The target is a hydrogenase maturation protease from Pirellulaceae.

Target sequence: MNNPTPHTCLIGLGSPHGDDQFGWAVVDRLATMELSHVTLTKSEHPVDILGVLDANERVIVVDAAEGLPPDEPIRKLQIANEIDIRFFHETPHRGTHDMGLESVFRLARSLKKPTDHVTLWVGNGEQFEPFSLMSATTQSNSVRCAELIASEVSDA

Starting minibinder sequence: EEILFPVDEEPEAGGFRIRGHREGDTTFYAVHFEDDPTDDPDDPDLLFSINDDGRVRLFPNARIRLPQ

Here is the predicted structure of the unmutated complex.
Amino acid sequence: MNNPTPHTCLIGLGSPHGDDQFGWAVVDRLATMELSHVTLTKSEHPVDILGVLDANERVIVVDAAEGLPPDEPIRKLQIANEIDIRFFHETPHRGTHDMGLESVFRLARSLKKPTDHVTLWVGNGEQFEPFSLMSATTQSNSVRCAELIASEVSDA
Amino acid sequence: EEILFPVDEEPEAGGFRIRGHREGDTTFYAVHFEDDPTDDPDDPDLLFSINDDGRVRLFPNARIRLPQ
């Protein structure tokens, strides 16, 4: 009767500046897989998350971060866990005309939108030079992150 | 018609002042990042819309009126 596989919306956040492309690269890799119950979106704007919270049973956000340790360059965070959010360090290179990810989730709460179903995956970025390519390390991490996400959303 | 959402009263909740207005399938939101009752309602810090399909549109320039 009900759909046996919950619909997942995944938003890869990023910009064209070096390793800030991590989330976009994860989306590109996931798009090569056959994930029939997953909607994939690239965005430069964290506010786009506000549009997917009410209608999806699972929301995954993928973004670049700075300062992750070399032996843990990919990290999964639960948005409902305030300790996880407090330790998240957003990249400073996305630009100044948009809200940061923390502020978007605070706004979602003020709007009474659900956030308990949101998972954040972050990958370490090493450089964010304007319009530069991703580093080889971050590119490799994007492939690994996509594989981890695909395993989780396929385990139904 | 303008719909006002209550300011989030939790500590560090941001102190956002949010007004909403629905037109058809789209809801427009005007946000002030500080809870200052003297703020000009026609000059929000952030103006965006969400339609029923989940599409978000930003209006990044200040002084954008909410649509009729």

All structures and binding outcomes here are computed predictions, with no laboratory measurements behind them.

Problem: What does valine in place of the binder's Phe48 do to predicted affinity for the target?

Solution: It reduces it, so the starting design remains the parent, the best design so far and the basis for the next. Phe48, on strand 5, rests against the target's Leu50 and Leu107. With valine, no reliable bound arrangement emerges, which suggests that the smaller side chain cannot fill this hydrophobic space.

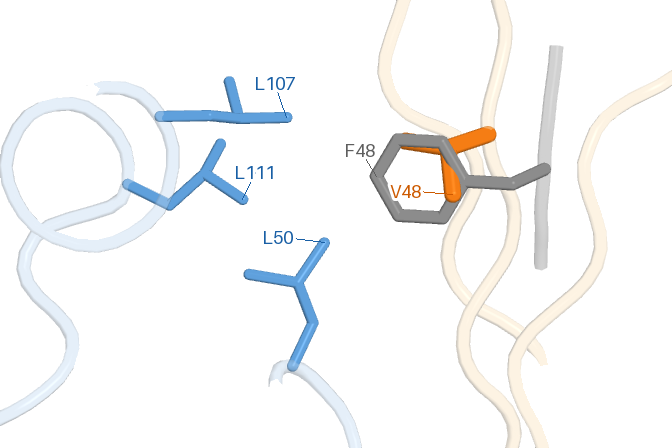
Valine in place of binder Phe48 near target Leu50, Leu107 and Leu111, with the old side chain gray, the new one orange and target residues blue. Here and below, any dashes link polar atoms that lie close in one sampled model; the text goes by what most predictions agree on, which may be fewer bonds.

Problem: What is the expected affinity change with phenylalanine in place of the binder's Val31?

Solution: A large decrease, and the parent stays. Val31, on strand 4, only grazes the target's Leu107, and the new design cannot be placed on the target with confidence. An aromatic ring may be too bulky here.

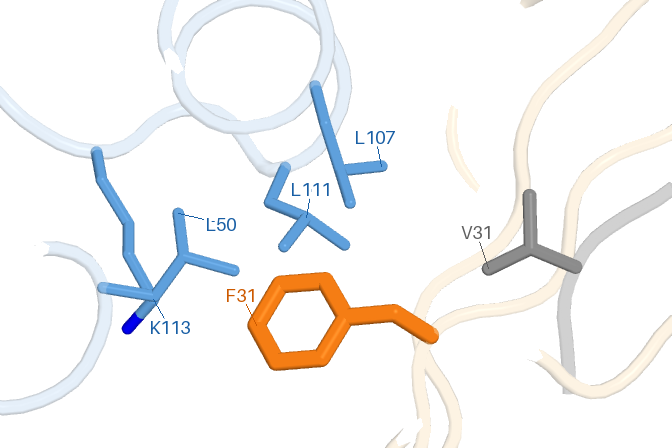
Phenylalanine in place of binder Val31, laid onto the parent's pose, with target Leu50, Leu107, Leu111 and Lys113.

Problem: What is aspartate in place of the binder's Glu34 likely to do to binding?

Solution: It is predicted to diminish it greatly, and is dropped. Glu34 lies in a loop with no lasting target contact, yet shortening it while keeping its charge leaves the binding mode uncertain. The contacts do not explain this.

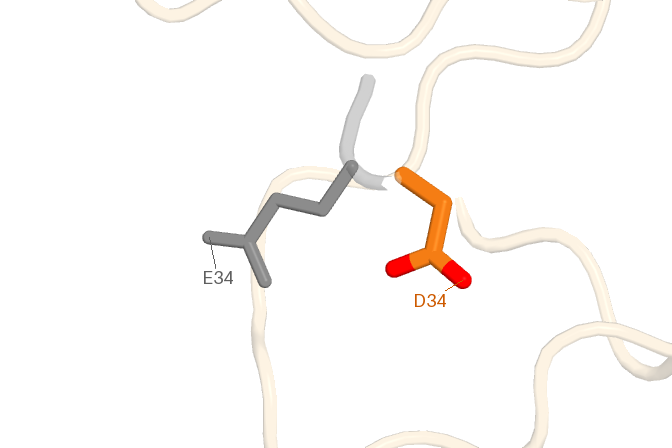
Aspartate in place of binder Glu34, laid onto the parent's pose, with no target residue close enough to draw.

Problem: Can a binder with valine in place of Asp8, aspartate in place of Glu10 and arginine in place of Val56 out-bind the parent?

Solution: No, it is predicted to fall far short. The binder's Asp8 and Glu10, on strand 2, have no regular target partners, while its Val56, on strand 6, lies against the target's Val47 and Asp48. The new design finds no convincing fit. Arginine might crowd that spot despite the nearby negative charge, but the replacements cannot be judged separately.

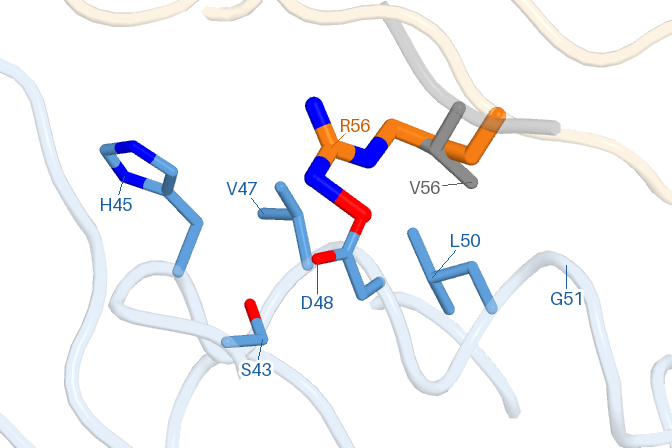
Arginine in place of binder Val56, with target residues including His45, Val47, Asp48 and Leu50.

Problem: What is the likely effect of glutamine in place of the binder's Leu58?

Solution: A large gain in predicted binding, and this design becomes the parent. Leu58, on strand 6, touches the target's His45 and Val47. Glutamine keeps only the Val47 contact, while elsewhere the binder's Phe16 picks up the target's Met99. An amide may suit this partly polar neighborhood better than leucine, perhaps letting the binder settle more favorably.

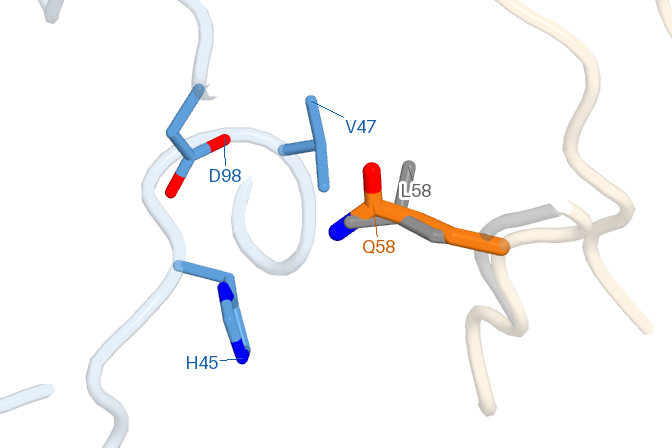
Glutamine in place of binder Leu58, with target His45, Val47 and Asp98.

Problem: Briefly, how does the binder fare with asparagine in place of Phe5, tryptophan in place of Phe16 and alanine in place of Gly54?

Solution: Modelled binding is severely impaired, and none is kept. In the parent, Phe16 on strand 3 nestles against the target's Met99, Arg106 and Leu107. The binder's Gly54, on strand 6, skims the target's Gly51, and its loop residue Phe5 makes no consistent contact. The new design has no dependable pose. Added bulk at positions 16 and 54 could interfere, though no single replacement can be blamed.

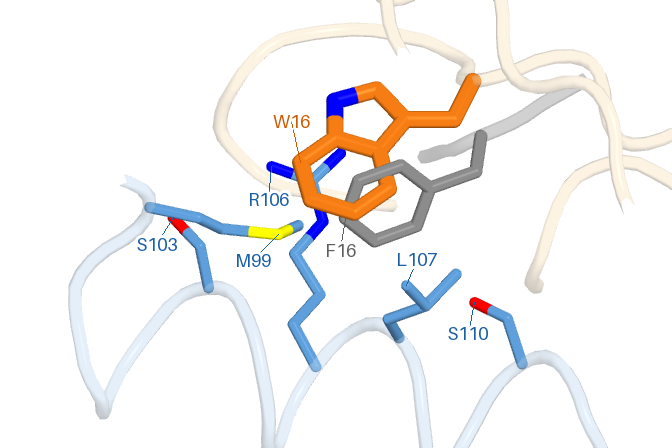
Tryptophan in place of binder Phe16, with target Met99, Ser103, Arg106, Leu107 and Ser110.

Problem: What does asparagine in place of the binder's Asp43 do to computed affinity?

Solution: It leaves it about the same, and the parent stays. Neither side chain engages the target from this loop, so the charge seems to matter little.

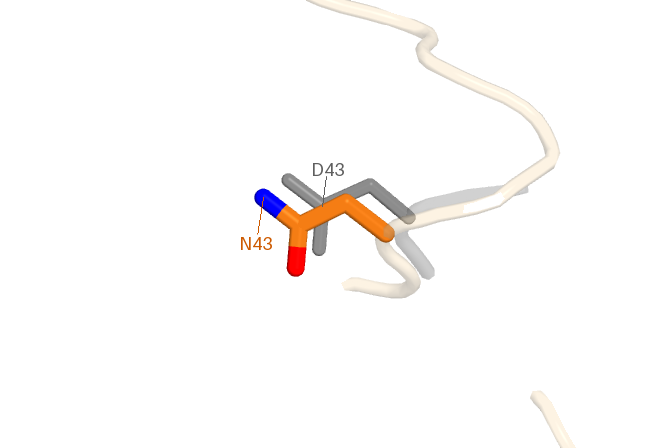
Asparagine in place of binder Asp43, with no target residue close enough to draw.

Problem: What affinity change is expected from isoleucine in place of the binder's Gly20?

Solution: An increase, and the replacement carries forward. Glycine on strand 3 makes no stable target contact, whereas isoleucine just reaches the target's Leu111. That light hydrophobic touch may help. Beta-branched residues also favor strands far more than glycine does, so the binder's sheet may be steadier.

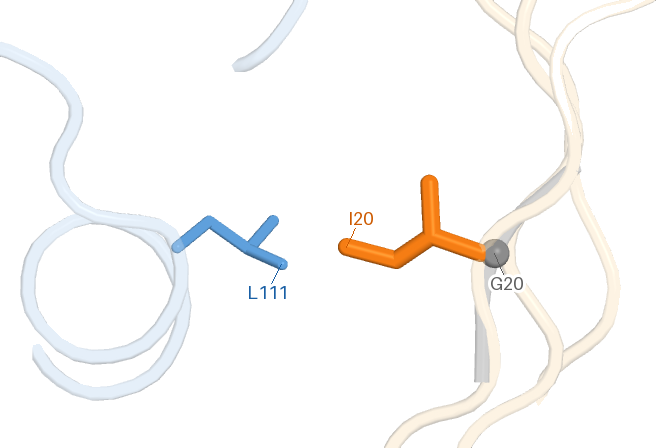
Isoleucine in place of binder Gly20, with target Leu111.

Problem: What is arginine in place of the binder's Val31 likely to do to binding?

Solution: It is expected to diminish it sharply, so valine stays. In the current parent, Val31 sits against the target's Leu107; with arginine, the binder's placement becomes unreliable. Burying a charge beside leucine is generally costly, and since phenylalanine also fares badly here, limited room may be the shared cause.

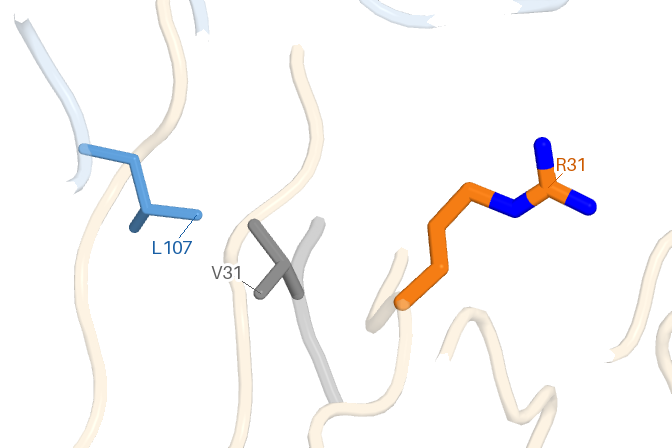
Arginine in place of binder Val31, with target Leu107.

Problem: Can a binder with glutamate in place of Pro6, aspartate in place of Asn51 and alanine in place of Arg63 out-bind the parent?

Solution: No, its predicted binding falls short. These positions, in a loop, strand 5 and strand 7 respectively, hold no steady target contact before or after. Elsewhere, the binder's Ala13 loses its packing against the target's Ser110. A change in shape or the more negative charge could be responsible, but the individual effects are unknown.

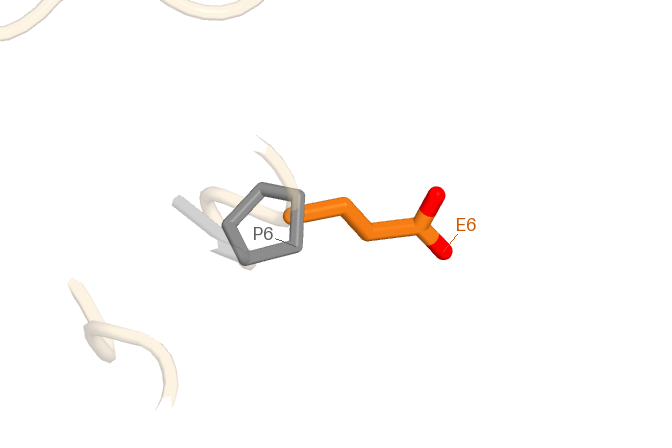
Glutamate in place of binder Pro6, with no target residue close enough to draw.

Problem: What is the likely effect of asparagine in place of Asp43, now that the binder carries Ile20?

Solution: No real change in predicted binding, and it is not adopted. This loop position again forms no persistent target contact with either residue.

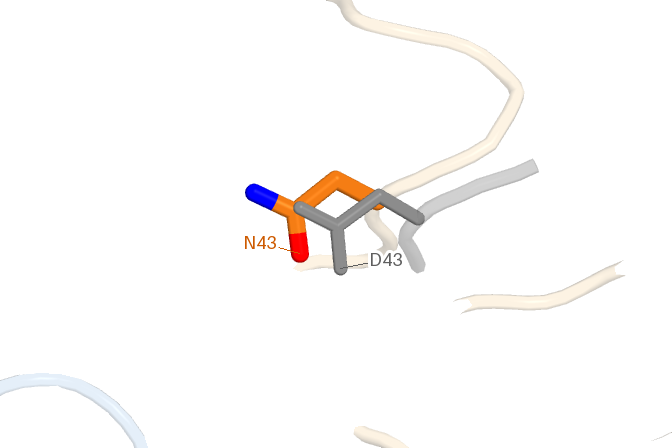
Asparagine in place of binder Asp43, with no target residue within drawing range.

Problem: Briefly, what does glutamate in place of the binder's Asp8 mean for binding?

Solution: It impairs predicted binding, and the parent stands. Neither acidic residue has a regular target partner from strand 2, so the contacts offer no explanation.

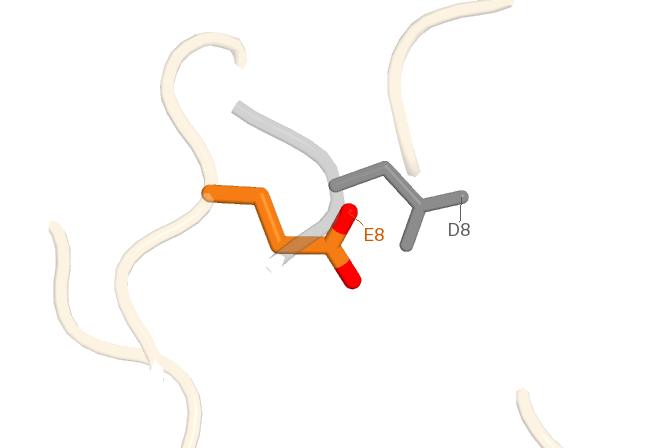
Glutamate in place of binder Asp8, with no target residue close enough to draw.

Problem: What do aspartate in place of Leu4, glutamate in place of Asp8 and isoleucine in place of Pro11 do to the binder's modelled affinity?

Solution: They raise it, and all three pass into the new parent. Positions 4 and 8, on strands 1 and 2, still make no lasting target contact. Further along strand 2, Ile11 brushes the target's Ser110 and Leu111, where proline has no steady contact. Isoleucine also restores a backbone NH, which could regularize the strand. Still, the gain belongs to the set, which includes a replacement, Glu8, that is unfavorable alone.

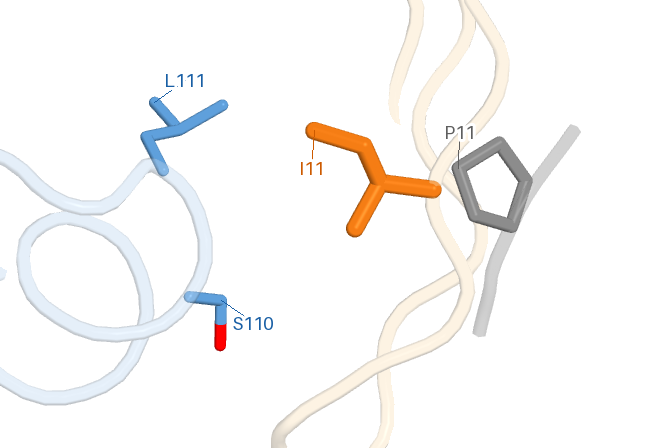
Isoleucine in place of binder Pro11, with target Ser110 and Leu111.

Problem: What is the expected affinity change for a binder with glutamine in place of Phe16, phenylalanine in place of Ile18 and glutamine in place of Leu46?

Solution: A large decrease, and the parent is retained. At binder position 16, packing against the target's Met99, Arg106 and Leu107 gives way to a hydrogen bond with its Ser103. Position 18, also on strand 3, keeps the target's Leu107 but trades Leu111 for Met99. On strand 5, Leu46 leans on the target's Met99, whereas Gln46 hydrogen-bonds to that residue's backbone, and both touches and hydrogen-bonds to the target's Asp98.

The whole binder shifts. Its Val31, Phe33 and Gln58 gain contacts with the target's Met99, His97 and His45, respectively. However, its Ala13 loses both packing and a backbone hydrogen bond to the target's Ser110, and its Gly14 loses a backbone hydrogen bond to the target's Arg106. The new contacts apparently cannot repay these losses, though each replacement's share is unknown.

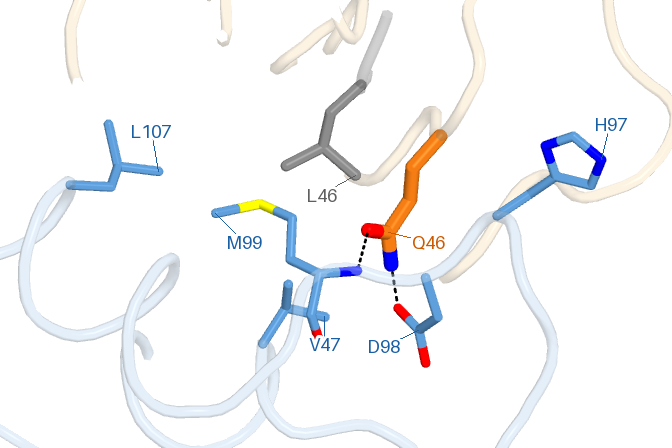
Glutamine in place of binder Leu46, with target Val47, His97, Asp98, Met99 and Leu107.

Problem: What is tryptophan in place of the binder's Phe16, on its own, likely to do to binding?

Solution: It is predicted to diminish it, so phenylalanine stays. Tryptophan keeps the contacts with the target's Met99, Arg106 and Leu107 and adds Ser103, but the backbone hydrogen bond from the binder's Ala13 to the target's Ser110 disappears. The larger ring may push the neighboring backbone out of position.

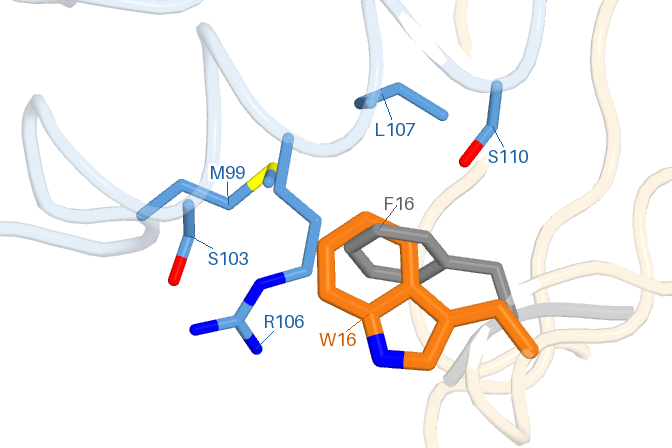
Tryptophan in place of binder Phe16, with target Met99, Ser103, Arg106, Leu107 and Ser110.

Problem: Can a binder with tryptophan in place of Asp36 out-bind the parent?

Solution: No, the two roughly tie in predicted binding, and the parent stays. Neither residue holds a contact with the target from this loop, so the large ring probably has nothing to settle against.

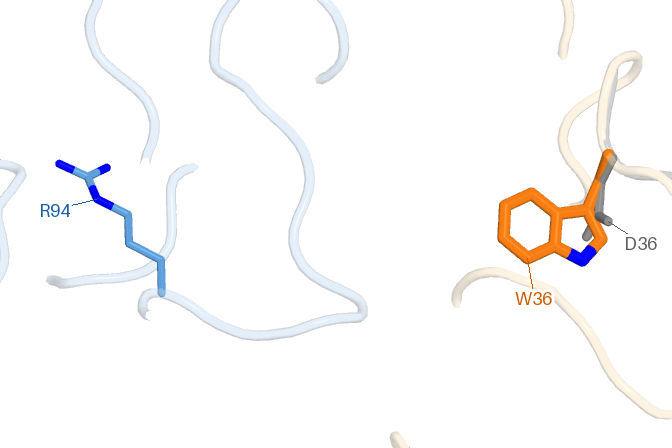
Tryptophan in place of binder Asp36, with target Arg94.

The best design overall is this last parent, which is predicted to bind far better than the start and has a confidently modelled interface. It carries aspartate in place of Leu4, glutamate in place of Asp8, isoleucine in place of both Pro11 and Gly20, and glutamine in place of Leu58.

Final sequence: EEIDFPVEEEIEAGGFRIRIHREGDTTFYAVHFEDDPTDDPDDPDLLFSINDDGRVRQFPNARIRLPQ

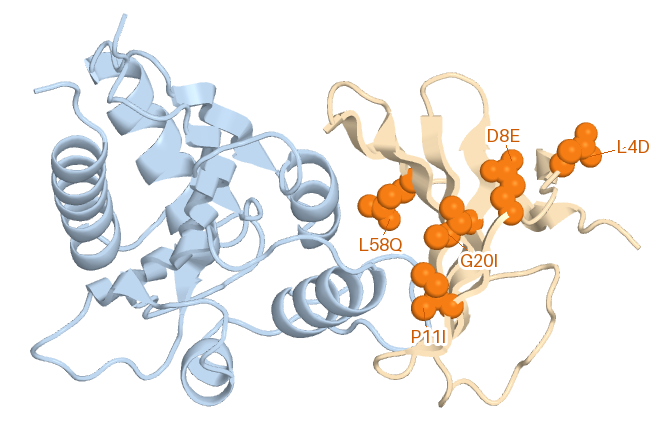
The whole final complex, with the target pale blue, the binder pale orange and side chains that differ from the start as orange spheres.

Against this target, the predictions favor a sheet with a closely fitted hydrophobic face. The binder's Phe16, Ile18, Val31 and Phe48 gather around the target's helical Leu107, while its Ile18 and Tyr29 cover the target's Leu111. The target's loop residue Met99 meets the binder's Phe16, Phe33 and Leu46. The target's helical stretch of Val47, Asp48, Leu50 and Gly51 is covered by the binder's Phe48, Ile50, Val56 and Gln58. Backbone hydrogen bonds from the binder's Ala13 and Gly14 to the target's Ser110 and Arg106 appear worth preserving.

Among the binder residues tried, the predictions prefer phenylalanine at 16 and 48, compact valine at 31, polar glutamine at 58 and strand-forming isoleucine at 20, with isoleucine at 11 supported only as part of a set. They disfavor shrinking position 48, enlarging 16, putting bulk or charge at 31, and combinations that trade central hydrophobic packing for polar contacts. Loop replacements at 36 and 43 make little difference, but even conservative changes away from the interface, as at 34 or at 8 alone, can lower predicted binding.